# Side-chain changes in an antibody Fv directed at an ArsR/SmtB family transcription factor

Target, a metalloregulator of the ArsR/SmtB family from Actinomycetota: MPENVERRPRRVGARSAPALAAEGRPQIHRVKAEFFRAIGHPVRVRILELLRDGERSVGDLQAALTIDSSGTSQHLGALRKQGLLESRREGTSVYYRVKDPRTFQLLEVARQILTGHFEDHQAILGELSRTEPSSPRGKDGK

Starting Fv: VH: QVQLQESGPGLVKPSQTLSLTCSFSGFSLSTSGVGVGWIRQPSGKGLEWLAHIINLDNKDYNPSLKSRLTISKDTSKNQVSLKITSVTAADTAVYFCAHLRRWPYSFQYWGQGTLVTVSS VL: DIQMTQSTSSLSASVGDRVTITCRASQSIGYDFNWYQQKPGKAVKLLIYYAELLRSGVPSRFSGSGSGTDYTLTISSLQQEDFATYFCQQGYDPPLTFGQGTKLEIK

In silico complex, binder last:
């Protein structure tokens, strides 16, 4: 019998990762996770919003974000690394734009999901606000 | 908000120079990636880009007319001007100026246009 | 130079119809593409920016799609005010060029 490294109980980690890669899966869920991590920052969402109507220079983005040059460059780099932004140089200025306009469709879907959440939250809070003091919640005078 | 208005001579004789002025408000040419472009439309025809200026110094001209075109700005008056030399009847058109953003180039707000007739 | 071709110069339709207008670029321009609406007596209006982005104030029945060389403007349920001429335009590189226009007329 080939040692068939399979005979003995194997460490799960050593077998599971190589076997999944060997099945031709490109680890798409990890790639997606990194993509969403790049978007998942308030400053980076704001950068994307500022770029909706076209390119902006680094200086203009820095001014609109009210953060320092180092912070601005780090956020722009994070978005560019994930393919969300592209840049070009003109003279001493660097300009950025969103590389794929479907990025804005993604943000709009996120906005719609969040709006539904807030509307549900307001309805629940509205009902709680109308609860009489003597309700079963007792110490709040119901 | 953003507004643009063209002014021009209405009638120009062949071989003369056509001068057009775009007066605008609601934006600044000092804003990065923002400019003003000129587009013309002969009666019953399509739209033809002529020239644009972006930021303060970046100019591009339609190569089919480039030797005849000059675009310039007056930042203190919020104006952009276009000159077309040696006009012929083929230059008869409605001339538009428009607010332009770069990357991609898009004409986001347009003036109403001014008719220029070249007639002997 | 990048040529923009709208193969249909005019198109007849009725209120309520779904209308599709197409435009082809002579080379790949990615998403660097726009749609404009022109009505007599009114300023030219940018409808769709960056191939797919609907301008503020443009009704949601308008949509744009495409990348590379082939682009489509769709009006999902045609309204009376939508009868106009529609121009495509490449925003990739000067010289900037427009399609010939597609006039949308009442059937």
């Amino acid at each position: 019998m080939p040692e068939n490294v399979e005979r003995r109980p194997r460490r799960v980690g050593a077998r599971s990762a190589p076997a999944l890669a060997a099945e031709g899966r490109p680890q798409i869920h990890r790639v997606k996770a990194e993509f969403f991590r790049a978007i998942g920052h308030p400053v980076r969402v704001r950068i994307l919003e500022l770029l909706r109507d076209g390119e902006r220079s680094v200086g203009d983005l820095q001014a609109a974000l009210t953060i320092d040059s180092s912070g601005t460059s780090q956020h722009l780099g994070a978005l560019r690394k994930q393919g969300l932004l592209e840049s070009r140089r003109e003279g001493t200025s660097v300009y950025y734009r969103v590389k794929d306009p479907r990025t804005f469709q993604l943000l709009e879907v996120a906005r719609q999901i969040l709006t539904g959440h807030f509307e549900d939250h307001q309805a629940i809070l509205g009902e709680l606000s109308r609860t009489e003091p003597s309700s079963p919640r007792g110490k709040d005078g119901k | 908000q953003v507004q643009l208005q063209e002014s021009g001579p209405g009638l120009v004789k062949p071989s003369q120079t056509l001068s057009l002025t775009c007066s605008f408000s609601g934006f600044s040419l000092s804003t990065s990636g923002v400019g003003v472009g000129w587009i013309r439309q002969p009666s019953g025809k399509g739209l033809e880009w002529l020239a644009h200026i972006i930021n303060l110094d970046n100019k591009d001209y339609n190569p089919s007319l480039k030797s005849r075109l000059t675009i310039s700005k007056d930042t203190s008056k919020n104006q952009v001007s276009l000159k077309i030399t040696s006009v012929t009847a083929a230059d008869t058109a409605v001339y538009f100026c428009a607010h332009l953003r770069r990357w991609p180039y898009s004409f986001q707000y347009w003036g109403q246009g001014t008719l220029v007739t070249v007639s002997s | 130079d990048i040529q923009m071709t709208q193969s249909t110069s005019s198109l007849s339709a009725s209120v309520g119809d779904r209308v599709t207008i197409t435009c082809r670029a002579s080379q790949s321009i990615g998403y660097d593409f726009n749609w404009y609406q022109q009505k007599p007596g009114k300023a030219v209006k940018l409808l769709i920016y960056y191939a797919e982005l609907l301008r503020s104030g443009v009704p949601s029945r308008f949509s744009g799609s495409g990348s590379g060389t082939d682009y489509t403007l769709t009006i999902s349920s045609l309204q009376q005010e939508d009868f106009a001429t529609y121009f495509c335009q490449q925003g990739y590189d000067p010289p900037l060029t427009f399609g010939q226009g597609t006039k949308l007329e009442i059937k």

The site comprises target strands and loops around Arg52–Ser57, Glu86–Glu90 and Tyr95–Asp100, with helical residues at Asp60 and Pro101–Gln105. Broadly, the heavy chain faces a mixture of acidic and basic side chains, and the light chain covers the region around target Pro101. Numbering is sequential along each chain and follows no antibody scheme.

All structures and outcomes are computed; none is measured. Each candidate is compared with the parent sequence, the best design up to that point.

## Heavy S32L + light Y31F + light Y50R

Introduced into the binder, these changes severely compromise predicted affinity. In the parent sequence, heavy Ser32 hydrogen-bonds to target Asp60, light Tyr31 to target Arg102, and light Tyr50 to the backbone of target Val98 and Lys99. The candidate cannot be placed reliably. Loss of the hydroxyl groups is a plausible cause, but no single change can be blamed.

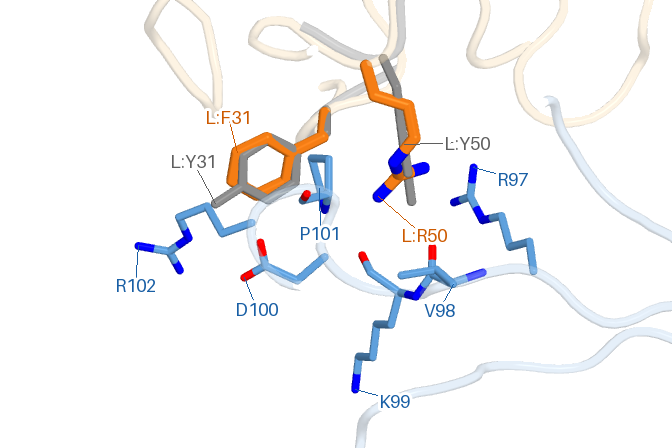
Light Y50R and Y31F overlaid on the parent pose near target Arg97–Arg102, with old side chains gray, new ones orange and target residues blue. Here and below, any dashes link polar atoms that lie close in one sampled model; a bond that most other predictions lack is treated as absent in the text.

## Heavy G33A + R101Y + W103F

This candidate is a much worse predicted binder than the parent sequence, and its pose is uncertain. Heavy Arg101 originally bonds to the backbone of target Asp53 and Glu55, while heavy Trp103 lies across the strands bearing target Glu86 and Arg97. Phenylalanine may cover less of that surface, and alanine may crowd heavy position 33, where glycine grazes target Glu55 and Tyr95.

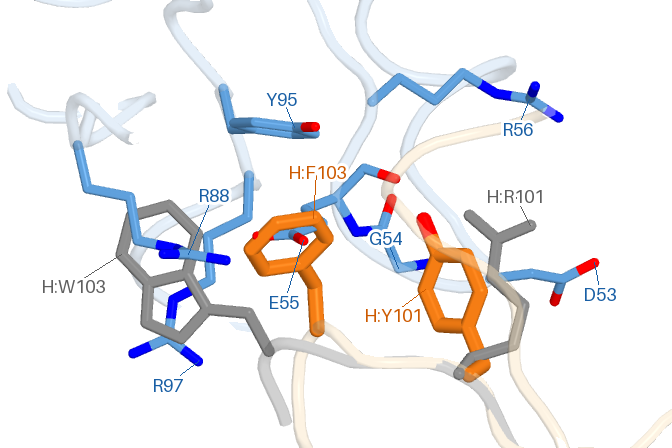
Heavy W103F and R101Y overlaid on the parent pose, with target Asp53–Arg56, Arg88 and Arg97.

## Heavy G33S + light L53A

If the binder acquires this pair, the complex is expected to be far less stable. No dependable pose emerges. Alanine would shorten light Leu53, which rests against target Arg52, Pro101 and Phe104, and so probably sacrifice nonpolar contact. Replacing heavy Gly33 could also be responsible.

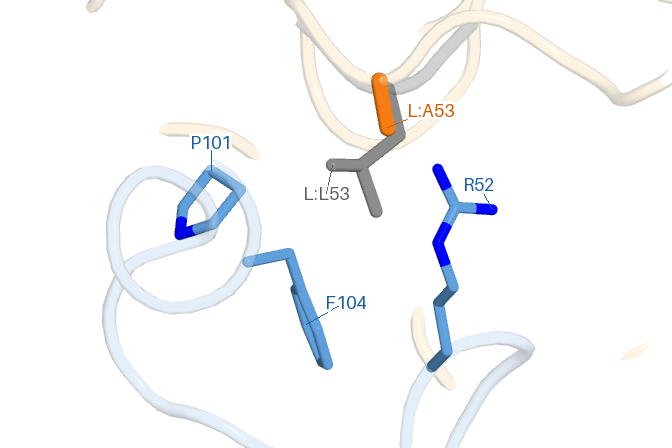
Light L53A overlaid on the parent pose, with target Arg52, Pro101 and Phe104.

## Heavy L56E + W103R

With these changes, the candidate is predicted to outperform the parent sequence, and both are carried forward. Heavy Arg103 retains tryptophan's packing against target Glu55, Arg88 and Arg97 and adds salt bridges to target Glu55 and Glu86. These appear to outweigh the nearby positive charges and the loss of the bond from heavy Arg101 to target Asp53. Heavy position 56 has no persistent target contact in either form, making arginine the likelier contributor, although it is not tested alone here.

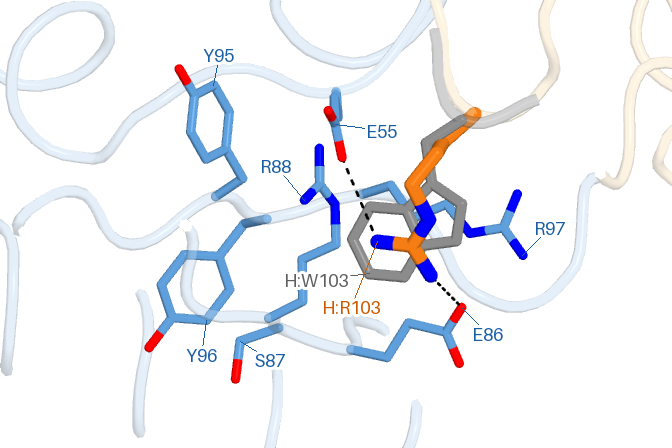
Heavy W103R among target Glu55, Glu86, Arg88 and Arg97.

## Heavy G35V + light D32Y

This pair is predicted to leave the Fv far less able to bind, and gives no trustworthy pose. Tyrosine cannot reproduce the salt bridge from light Asp32 to target Arg97. Heavy Gly35 has no consistent target contact, so any harm from valine would presumably arise within the antibody.

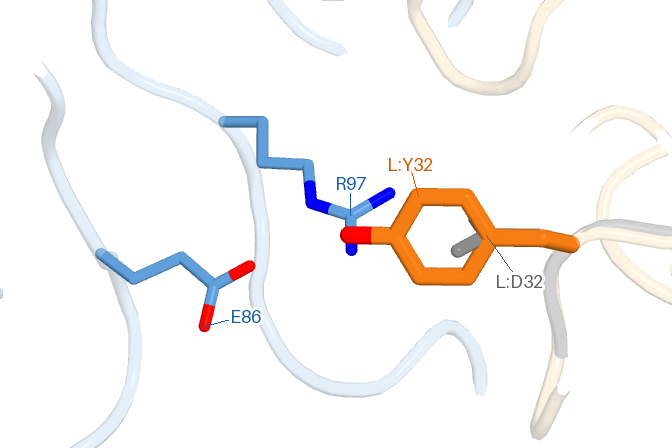
Light D32Y overlaid on the parent pose, with target Glu86 and Arg97.

## Light E52W

Benchmarked against the parent sequence, this candidate ranks higher for predicted binding and replaces it. Light Glu52 hydrogen-bonds to target Gln105 but sits near the negative charge of target Asp100. Tryptophan gives up that bond and extends the packing from target Pro101 to Arg102. Reduced repulsion and broader packing could both contribute.

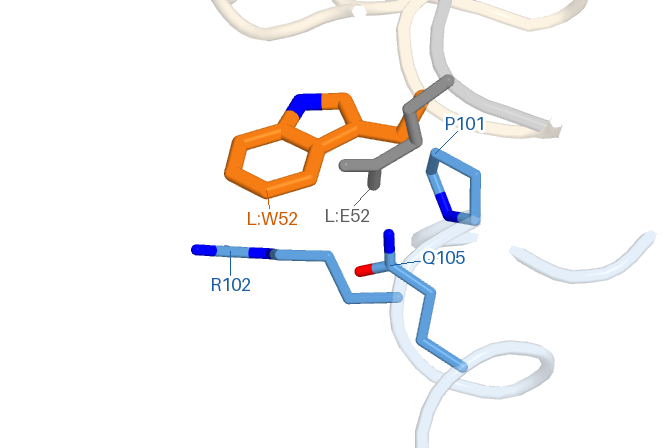
Light E52W beside target Pro101, Arg102 and Gln105.

## Heavy S32R + light D32Y

Together, these changes sharply reduce computed affinity and leave the binding geometry unresolved. The salt bridge from light Asp32 to target Arg97 is again forfeited. Arginine might in principle pair with target Asp60, but may be too long for the space heavy Ser32 occupies beside target Tyr95.

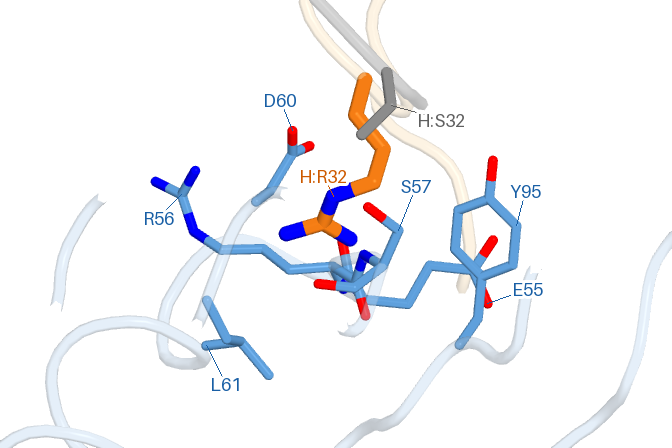
Heavy S32R overlaid on the parent pose, with target Arg56, Ser57, Asp60 and Tyr95.

## Heavy R102E

This candidate is modelled as a worse binder than the parent sequence. Heavy Arg102 forms salt bridges with target Glu55 and Glu90 while lying near target Arg88. Glutamate reverses the arrangement, pairing with that arginine and confronting both acids. Although heavy Arg101 regains its bond to target Asp53, the position appears to suit a positive charge better.

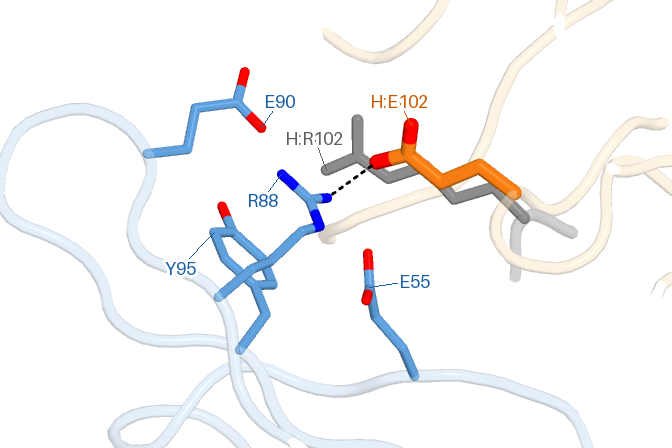
Heavy R102E with target Glu55, Arg88, Glu90 and Tyr95.

## Heavy E56L + heavy R101Q + light W52L

Once the binder acquires these changes, the complex is expected to be far more stable, and all are carried forward. Heavy Gln101 keeps the backbone bond to target Glu55 and hydrogen-bonds to target Arg56, where arginine had placed a like charge. Light Leu52 retains contact with target Pro101 and Arg102 and adds Gln105. Heavy position 56, leucine once more, still makes no lasting contact.

Elsewhere, heavy Ser32 settles against target Ser57, heavy Asn55 bonds to target Tyr95, and heavy Arg103 forms a main-chain bond with target Glu55. This suggests a closer overall fit, though the gain cannot be assigned to one change.

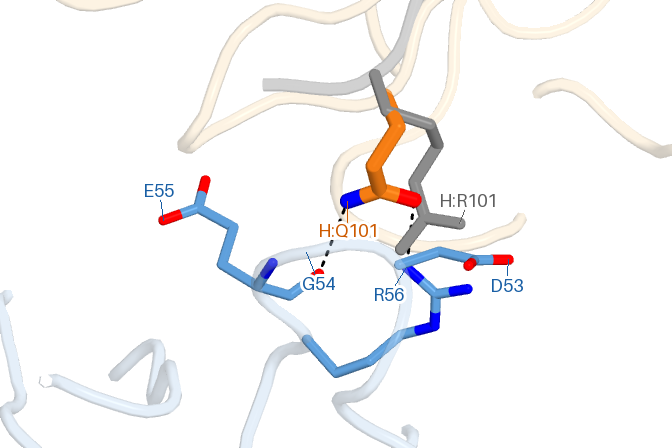
Heavy R101Q beside target Asp53–Arg56.

## Heavy N58G + heavy S106D + light L53H

If these changes are made, the parent sequence remains by far the better predicted binder. The candidate's placement is unreliable, so only the old contacts offer clues. Glycine cannot keep the side-chain chemistry of heavy Asn58, which bonds to target Glu90, and heavy Asp106 could repel target Asp53. Histidine may also suit target Pro101 and Phe104 less well than light Leu53 does.

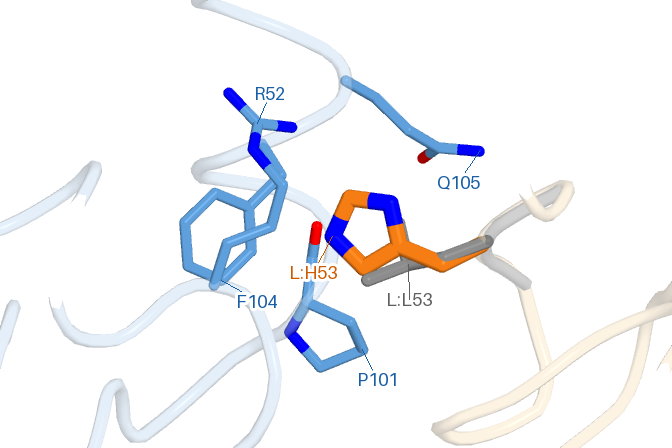
Light L53H overlaid on the parent pose, with target Arg52, Pro101, Phe104 and Gln105.

## Light L52M

This change is predicted to leave the Fv about as able to bind, and leucine is retained. Both side chains lie against target Pro101, Arg102 and Gln105, suggesting that this patch accepts different nonpolar residues of similar size.

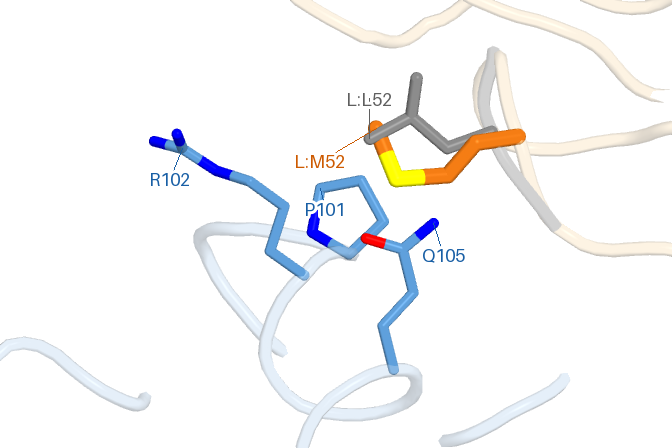
Light L52M beside target Pro101, Arg102 and Gln105.

## Heavy S30I

Against the parent sequence, this candidate ranks about equally for predicted binding and is not adopted. Heavy Ser30 only brushes target Asp60, and isoleucine makes no sustained contact, consistent with a peripheral position.

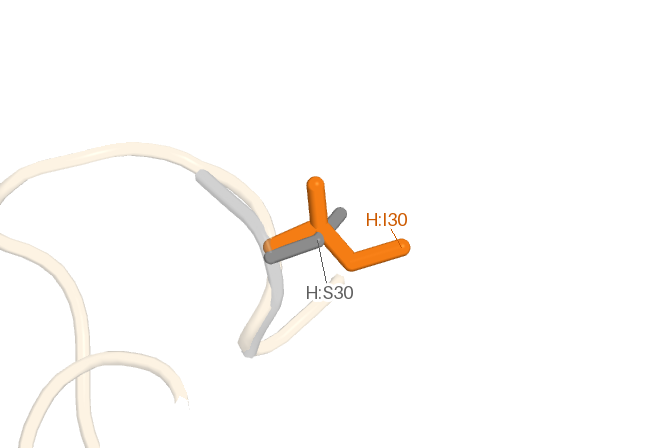
Heavy S30I, with the parent binder overlaid on the new pose and no target residue close enough to draw.

## Heavy R103Q

Introduced alone, this change lowers predicted affinity. Glutamine still touches target Glu55 and Arg97 and hydrogen-bonds to the latter. However, it loses the salt bridges to target Glu55 and Glu86, the main-chain bond to Glu55 and the packing against Arg88. Those interactions seem worth more than relief from the neighbouring positive charges.

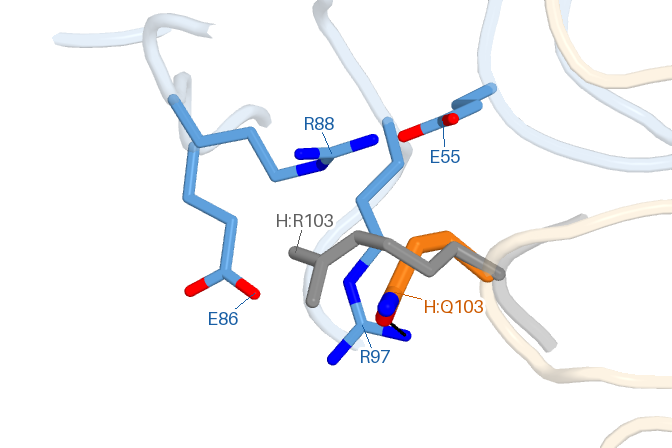
Heavy R103Q with target Glu55, Glu86, Arg88 and Arg97.

## Heavy R102K + S106L

This candidate is a far worse predicted binder than the parent sequence. Heavy Lys102 keeps the salt bridge to target Glu90 but not that to Glu55, while heavy position 106 remains in marginal contact with target Asp53. Hydrogen bonds from heavy Ser32, Asn55 and Arg103 to target Ser57, Tyr95 and Glu55, respectively, also disappear. Arginine's broad guanidinium group may span the two acids better than lysine's amine, although an effect of leucine cannot be excluded.

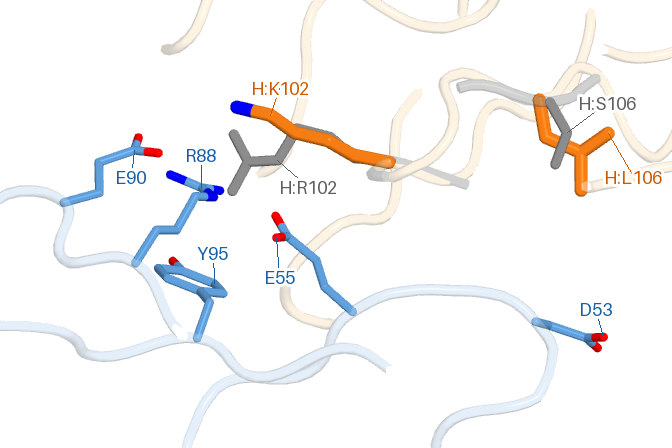
Heavy R102K and S106L with target Asp53, Glu55, Arg88 and Glu90.

## Heavy I54S + Q101R + S106F

With this set, the complex is expected to be about as stable as before, and the parent sequence stands. Target Asp53 gains packing from heavy Phe106 and light Tyr49, and hydrogen bonds from heavy Arg101 and Gln108. Meanwhile, the bond from heavy Gln101 to target Arg56 is lost, as are some contacts made by heavy Ser32, Asn55 and Arg103. Heavy position 54 has no regular target contact either way. Gains and losses may roughly cancel.

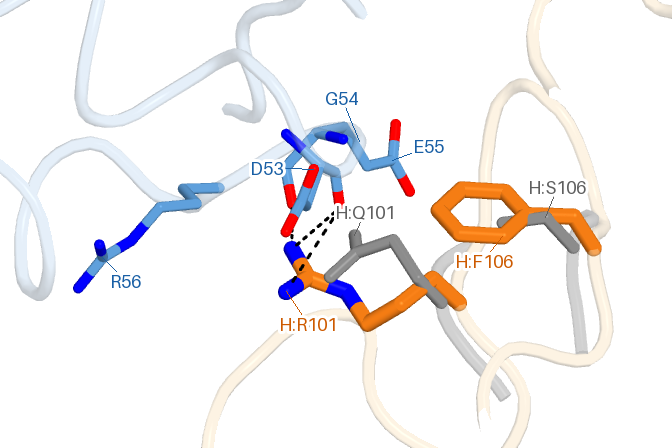
Heavy Q101R and S106F beside target Asp53–Arg56.

## Heavy S32K + light Y31R + light L53M

If these changes go ahead, the parent sequence is predicted to be much the better binder. The new contacts cannot be assigned with confidence. Lysine probably disrupts the compact network joining heavy Ser32 to target Arg56, Ser57 and Asp60. Light Arg31 would bring a positive charge toward target Arg102, tyrosine's former partner, and light Met53 may fit target Pro101 and Phe104 differently.

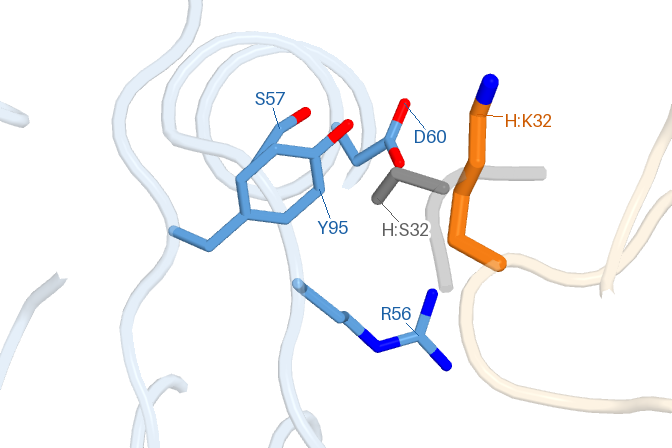
Heavy S32K with target Arg56, Ser57, Asp60 and Tyr95.

## Heavy Q101R + R103M

This pair is expected to leave the Fv less able to bind. Heavy Arg101 exchanges a hydrogen bond to target Arg56 for an approach of like charges. Heavy Met103 rests against target Glu55 and Arg97 but cannot form salt bridges. Heavy Ser32 also loses contacts, and new ones from heavy Asn55 and Arg102 apparently do not compensate.

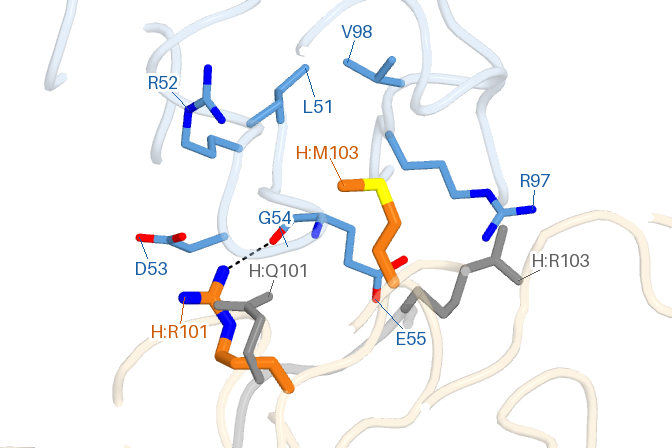
Heavy R103M and Q101R with target Asp53, Gly54, Glu55 and Arg97.

## The highest-ranked design and what the target favors

The best design carries heavy R101Q + heavy W103R + light E52L relative to the start. It ranks far above the starting Fv for predicted binding, and its interface is modelled with confidence.

Final Fv: VH: QVQLQESGPGLVKPSQTLSLTCSFSGFSLSTSGVGVGWIRQPSGKGLEWLAHIINLDNKDYNPSLKSRLTISKDTSKNQVSLKITSVTAADTAVYFCAHLQRRPYSFQYWGQGTLVTVSS VL: DIQMTQSTSSLSASVGDRVTITCRASQSIGYDFNWYQQKPGKAVKLLIYYALLLRSGVPSRFSGSGSGTDYTLTISSLQQEDFATYFCQQGYDPPLTFGQGTKLEIK

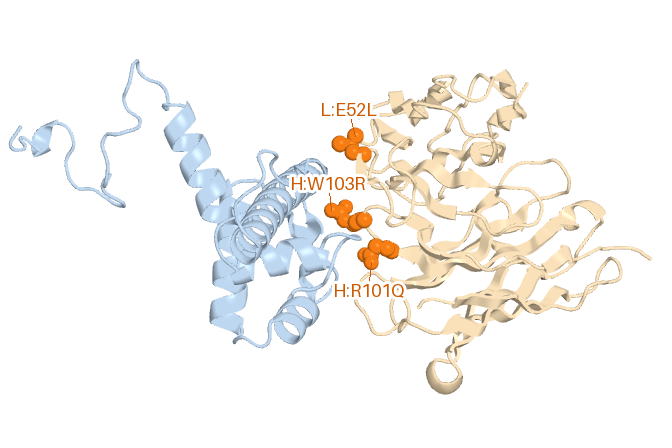
The final complex, with the target pale blue, the binder pale orange and side chains that differ from the start as orange spheres.

In the third heavy-chain CDR loop, the predictions favor charges matched to their immediate neighbours. Arginine suits heavy position 102, between target Glu55 and Glu90, and heavy position 103, between target Glu55 and Glu86; single changes support both. Neutral glutamine appears to suit heavy position 101, beside target Arg56, although that evidence comes from combined changes, and one arginine-bearing candidate ranks about equally.

On the light chain, the predictions favor a nonpolar residue such as leucine or methionine at position 52, against the helix at target Pro101. They also favor keeping light Leu53 for packing, light Tyr31 and Tyr50 for hydrogen bonds, light Asp32 opposite target Arg97, and the small heavy residues Ser32 and Gly33. These are altered only in groups, so their individual importance is inferred.

The predictions argue against an acid at heavy position 102 or light position 52, and against removing the charge at heavy position 103. Less directly, they disfavor lysine at heavy position 102 and bulky side chains at position 32 of either chain.